Substitutions in a nanobody against a DUF5063 domain-containing protein

The surface covered by this nanobody lay across helices, strands and loops of a DUF5063 domain-containing protein from Cystobacterineae, and mixed charged side chains with aromatic and aliphatic ones. All structures and binding effects here were computed, and would need confirming by experiment.

Target sequence: MTRKDILEAVKRFVGVLDEQSHIEDREGALRAALDRLALAYHFAAVPFDQTKHPDAPRADYWSLRECIAPLFPALGLYNEALHIVDKVGESELSIGDAIDDLTDIAMDLHSVLFRWENTSEEDALWHFRFGFETHWGLHLRSLQLYLHQRAF

Starting nanobody, numbered sequentially rather than by an antibody scheme: QVQLVESGGGSVQAGGSLRLSCAASGSLSSFATLGWFRQAPGKEREGVAALYTATGYAYYANSVKGRFTVSLDNAKNTVYLQMNSLKPEDTALYYCAATKLRSLGFYPPEYYAYWGQGTQVTVSA

A model of the two together, with the target as the first chain:
Amino acid sequence: MTRKDILEAVKRFVGVLDEQSHIEDREGALRAALDRLALAYHFAAVPFDQTKHPDAPRADYWSLRECIAPLFPALGLYNEALHIVDKVGESELSIGDAIDDLTDIAMDLHSVLFRWENTSEEDALWHFRFGFETHWGLHLRSLQLYLHQRAF
Amino acid sequence: QVQLVESGGGSVQAGGSLRLSCAASGSLSSFATLGWFRQAPGKEREGVAALYTATGYAYYANSVKGRFTVSLDNAKNTVYLQMNSLKPEDTALYYCAATKLRSLGFYPPEYYAYWGQGTQVTVSA
């Protein structure tokens, strides 16, 4: 994937969350968009961040959540293990929230799009990678398992 | 039922530091998210920091980013809030809270099931 392909993967995901889009199977389109984002991570390598850049503006979480929730009326809360890598067979349960997952991924990726337009491609890619490793990647992987079990 | 008890509040001059502690009667690592909130007089309760227990990842409000640090000591079953470079606007009653919801951001207070009584922090000019 090129840098342009990574940008298109981000735009495709954001487009699935846009009610102006005419999408026949929005959950199916969401599953495909999430897969492309996960793949794009492996192609987003940059050597280092440059000097200091301005922070991206932050969307209001609850306003964005309220826009997203009506697009997916069947999505909700789900079970997950709190500990995956350790406490095998003994982990406590936690509660995932599919609309929270979408909202948190969207907030991070809107910040990536802002940086792509207003700072640099390297700054945008660095934040895309960092966010996957520390933030929106966990949301994406948890959401993917939930969506898979819903579909199949 | 888990009981949460904050301590470490007090009065300091601007530029000073305080470390808040939150002890629990049950395992804090059994919750997905631990949070610190604050409420200044006449204001709504606001999120300050949140910690995802499974990875140790932390979120901070923009107003405290770079000055405050949240951490969990599993062995002591205690969550901490280290507050540096304190400002008069940090004056508030500080609460710790816990939830089973996995969120890597701030949920409103209504989404947290367990709360401490709060500890007062006062920062004078």

The binder's CDR2 loop lay against target L82, T134, H135 and L138, while its CDR3 reached from target W62 to the strand carrying I95. Each mutant was built on and compared with the current lead, the best design so far.

With T53F+R102L, the binder was predicted to bind far less readily. Binder T53 had only grazed target L82, but R102 had formed salt bridges with target E80 and D101 and hydrogen bonds with Y78, H139 and the I95 backbone. No reliable pose emerged. Leucine cannot replace arginine's polar side-chain bonds, a likely cause, although T53F may have contributed.

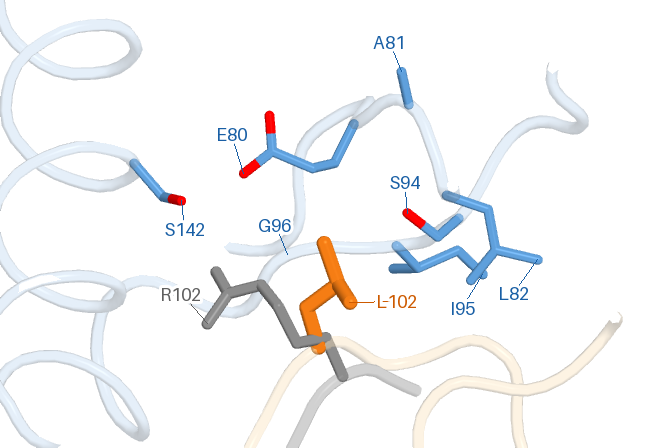
R102L near target E80, L82 and I95, with the old side chain gray, the new one orange and target residues blue. These views use one predicted model apiece and draw its polar contacts as dashes; a bond that most other predictions lack is treated as absent in the text.

For predicted binding, T53V+F106L was detrimental. Binder T53 and F106 had lightly touched target L82 and W62, respectively, and the mutant could not be placed with confidence. Such marginal contacts did not explain the loss.

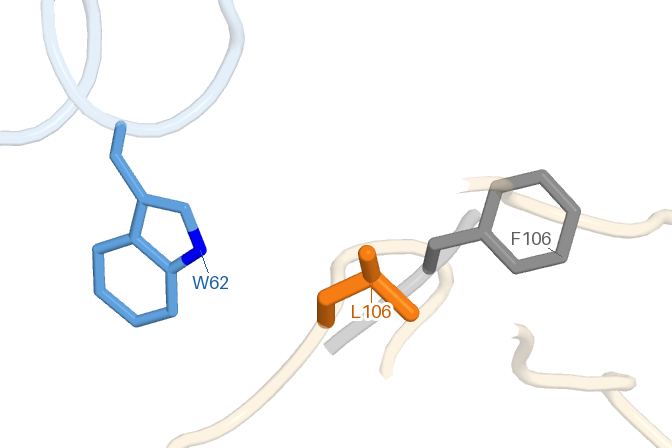
F106L beside target W62.

In the presence of Y52N+Y111N, modelled binding appeared greatly diminished. Binder Y52 had rested on target L138, and binder Y111 on target W62. The new pose was uncertain, but small, polar asparagines were probably poor replacements for rings covering hydrophobic surface.

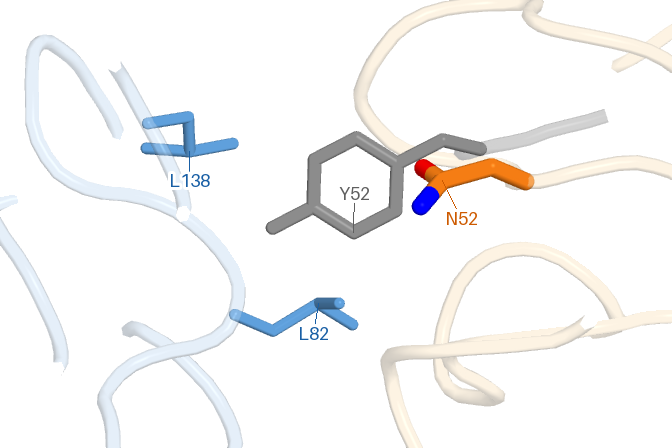
Y52N near target L82 and L138.

The expected affinity of A32K was severely compromised. This CDR1 alanine had just reached target L82 and S94, and the mutant had no dependable pose. There may have been no room for a long, charged side chain.

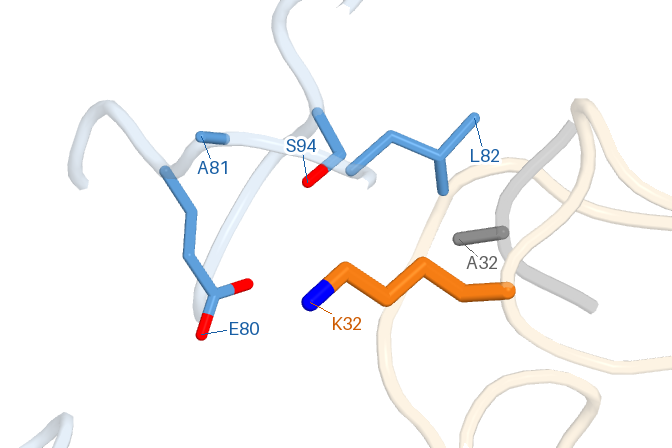
A32K near target E80, A81, L82 and S94.

Our model estimated that Y52K diminished binding. The tyrosine's packing on target L138 gave way to an uncertain arrangement. Changed alone this time, binder position 52 seemed to prefer a ring to a flexible, charged chain.

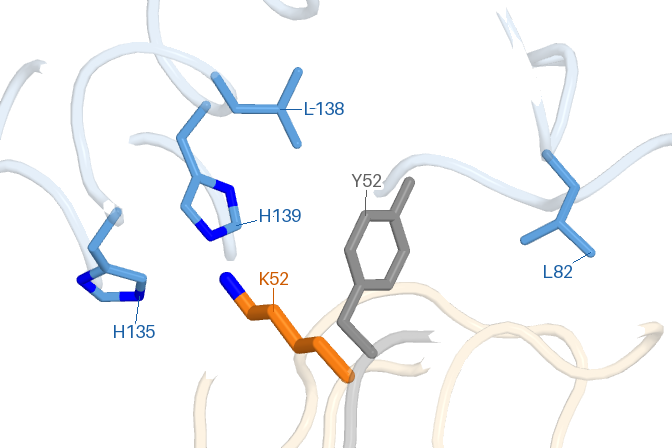
Y52K among target L82, H135, L138 and H139.

Under A54V+G105S, predicted affinity moved upward. Binder V54 kept alanine's contact with target L82 while offering more hydrophobic surface. In CDR3, S105 hydrogen-bonded to target D104, where glycine had made no lasting contact. Either could have helped, and both were carried into the current lead.

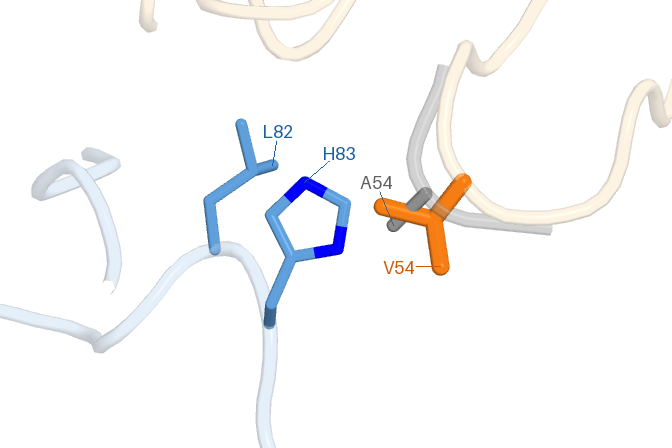
A54V beside target L82 and H83.

Carrying F31K+S105L, the binder was expected to bind much less readily. Binder F31 had brushed target L82, and S105 had bonded to target D104. No convincing pose remained. Leucine has no hydroxyl to offer a carboxylate, and losing the CDR1 ring may also have hurt.

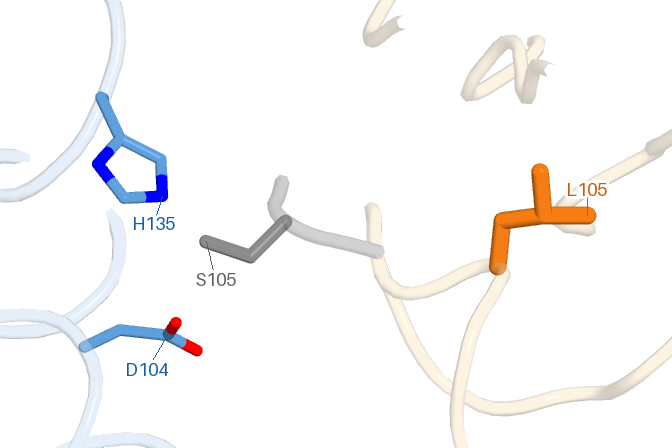
S105L near target D104 and H135, with the mutant laid onto the earlier design's pose.

Y52R+L101A was strongly detrimental to computed binding. Binder Y52 and L101 had leaned on target L138 and I95, respectively, and the mutant's placement was unresolved. Removing hydrophobic support from both CDR2 and CDR3 was a plausible cause.

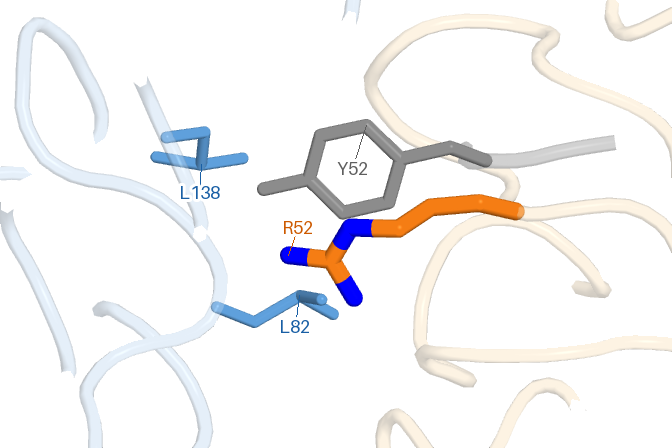
Y52R near target L82 and L138.

With F31G+V54L present, predicted binding appeared sharply reduced. Both binder positions had met target L82, F31 faintly and V54 more fully, and no trustworthy pose was found. Glycine might have loosened CDR1, or leucine might have crowded the site.

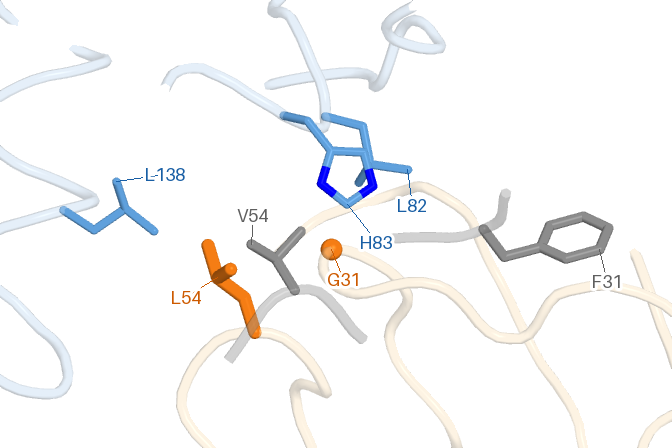
V54L and F31G near target L82, H83 and L138.

The modelled affinity of L101I was improved. Binder residue 101 lay against target I95 before and after, so the contacts alone did not explain the gain. Isoleucine branches closer to the backbone and favors extended conformations, which may have suited a segment paired with a target strand. L101I joined the current lead.

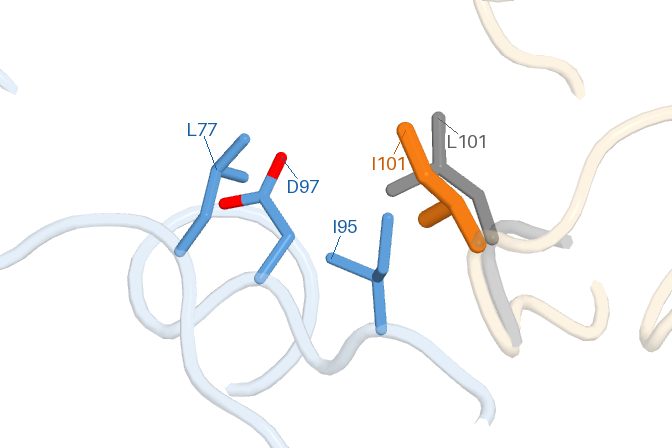
L101I near target L77, I95 and D97.

Our model estimated that E110G+Y111R left binding about the same. Neither binder position held a persistent contact in the current lead, and G110 gained none. R111 met target L77 and formed a salt bridge with D97, but also approached the positive target R65, so attraction and repulsion may have cancelled. The pair was not kept.

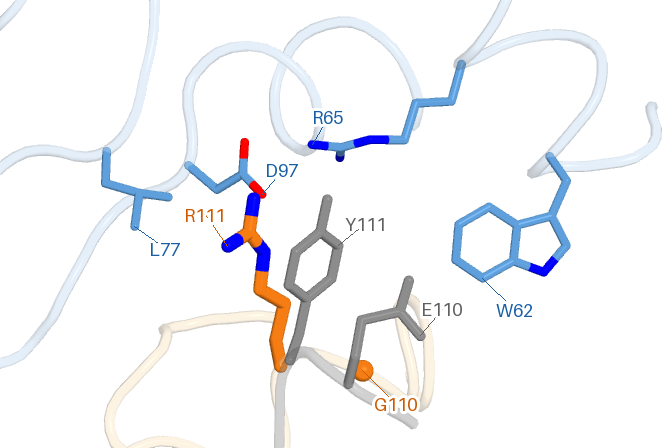
Y111R and E110G with target W62, R65, L77 and D97.

Under L104Q, computed affinity moved downward. Glutamine preserved binder L104's packing against target H135 and added a hydrogen bond to it. That bond perhaps failed to repay the cost of removing water from a polar amide.

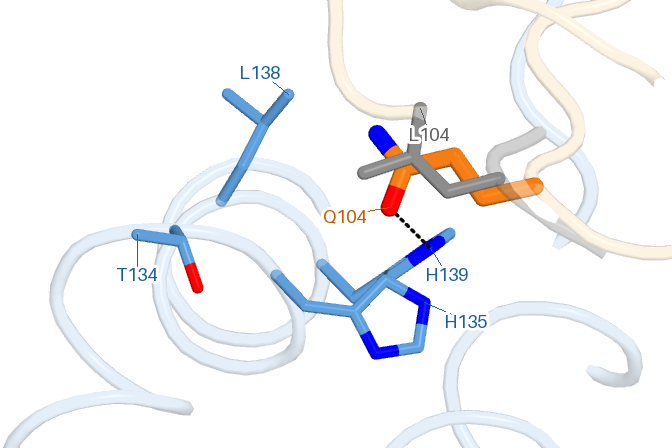
L104Q near target T134, H135, L138 and H139.

Bearing Y57R, the binder was predicted to bind much as before. Arginine took over the tyrosine's contact with target T134. Other shifts seemed to balance: for example, binder Y59 gained a hydrogen bond to the target T134 backbone but left target R58. The current lead stayed unchanged.

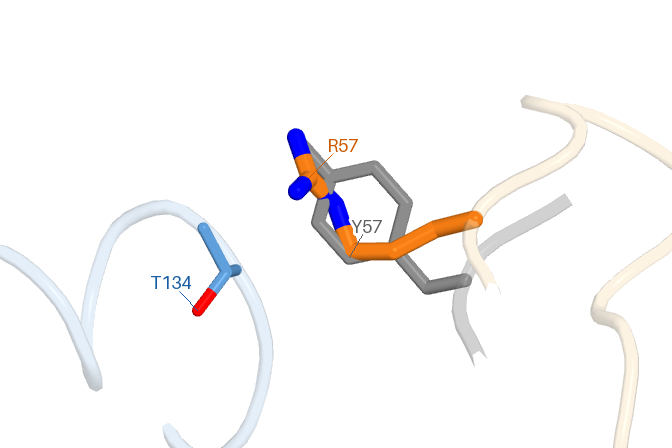
Y57R beside target T134.

For modelled binding, Y57K was highly detrimental. Lysine scarcely reached target T134, where tyrosine had packed, and binder Y59 again left target R58. Since arginine was tolerated, positive charge alone was an unlikely cause. The position may need a flat group, which tyrosine and arginine both supply.

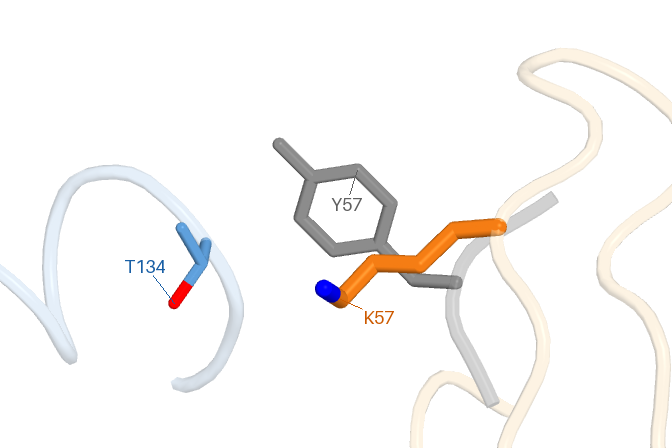
Y57K beside target T134.

In the presence of L104G, predicted binding appeared diminished. Leucine's packing on target H135 was replaced by glancing contact with target D100 and D104, and binder R102 lost touch with target L138. Together with L104Q, this suggested that position 104 benefited from nonpolar bulk.

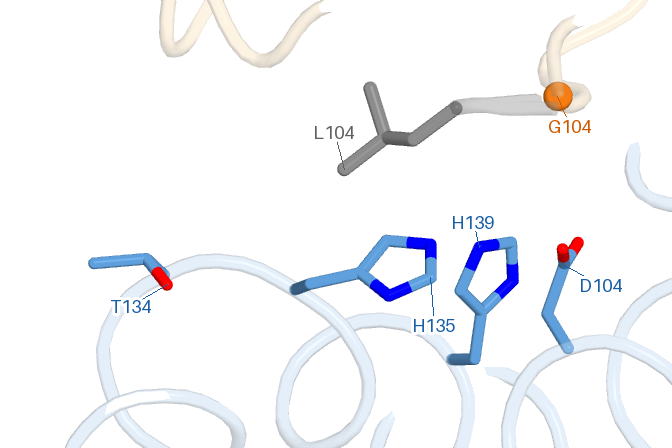
L104G near target D104, T134, H135 and H139.

Expected affinity for Y59Q+K100W was improved. Binder W100 gave up lysine's salt bridge with target E92 but retained the packing and backbone hydrogen bond with target I95. Binder residue 59 left target R58 and only skimmed H135. Elsewhere, hydrogen bonds appeared between binder S30 and target E92, and between the binder F106 backbone and target W62, possibly reflecting better seating of the loops. Both substitutions entered the current lead, their separate contributions unknown.

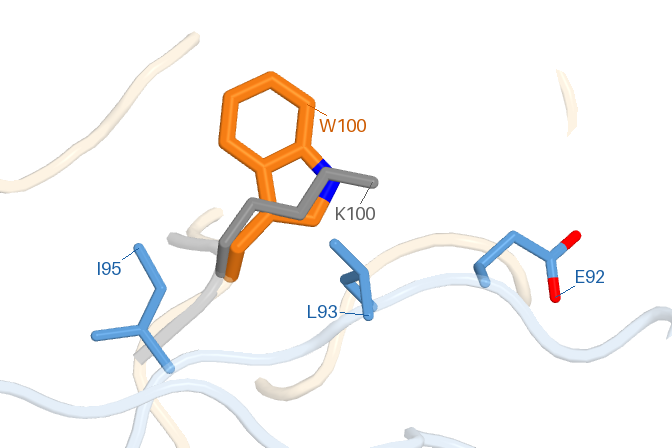
K100W near target E92, L93 and I95.

Our model estimated that P108F weakened binding. Binder P108 had sat against target W62, and phenylalanine reached Y61 and R65 as well. Although binder Y111 gained hydrogen bonds, those from binder S105 to target D104 and binder F106 to target W62 disappeared. A larger ring without proline's backbone restraint may have displaced CDR3.

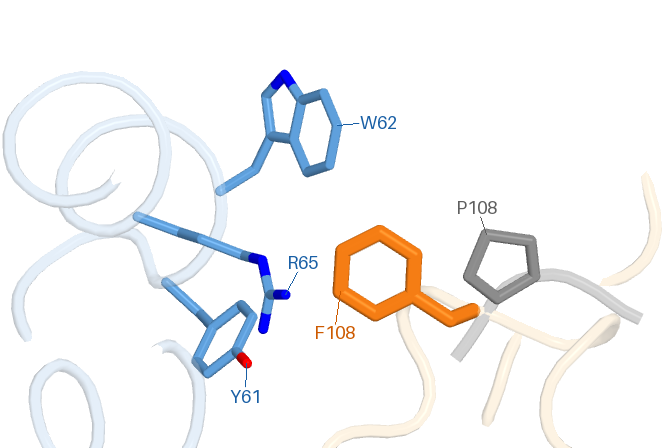
P108F against target Y61, W62 and R65.

Under W100K+P109L, predicted affinity fell. Binder K100 kept the backbone bond to target I95 but lost tryptophan's packing there, while residue 109 had no stable contact in either form. Hydrogen bonds to target E92, W62 and D97 also vanished. This fitted a useful role for W100, but losing the proline could equally have disturbed the loop.

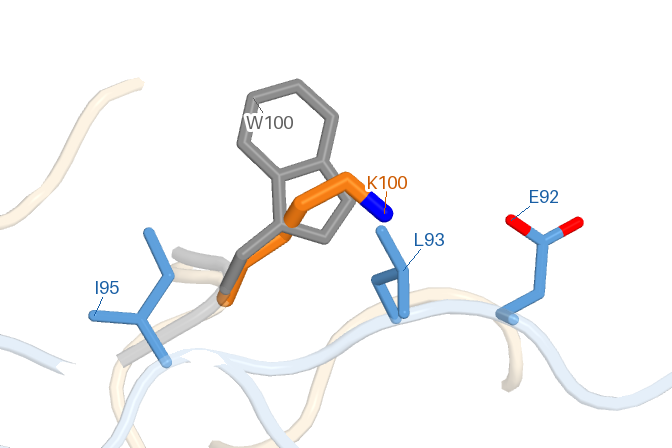
W100K near target E92, L93 and I95.

The best design overall carried A54V+Y59Q+K100W+L101I+G105S. It was predicted to bind far better than the starting nanobody, and its interface was modelled with confidence.

Final sequence: QVQLVESGGGSVQAGGSLRLSCAASGSLSSFATLGWFRQAPGKEREGVAALYTVTGYAQYANSVKGRFTVSLDNAKNTVYLQMNSLKPEDTALYYCAATWIRSLSFYPPEYYAYWGQGTQVTVSA

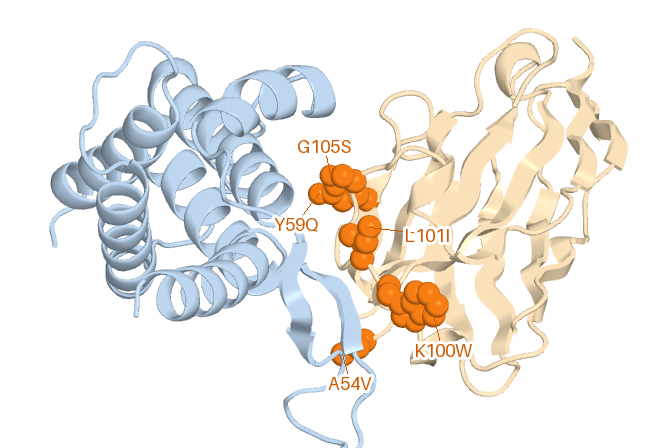
The whole final complex, with the target pale blue, the binder pale orange and side chains that differ from the start as orange spheres.

For this target, the predictions favored a CDR3 whose backbone paired with target I95 through binder positions 100 and 102, with isoleucine between them and R102 engaging the acidic target E80 and D101. They also favored leucine at binder 104 and proline at 108, alongside binder Y107 against target W62, D97 and D100. In CDR2, they favored tyrosine at 52 and a flat side chain at 57 against target T134. A compact hydrophobic V54 with a hydrogen-bonding S105, and Q59 with a bulky W100, were supported only as pairs.

The predictions argued against lysine at binder 32, 52 or 57, despite the acidic residues in the site, and against combinations that stripped away aromatic side chains or R102. They also gave no reward for extra contacts gained at the expense of nonpolar bulk at binder 104 or the proline at 108.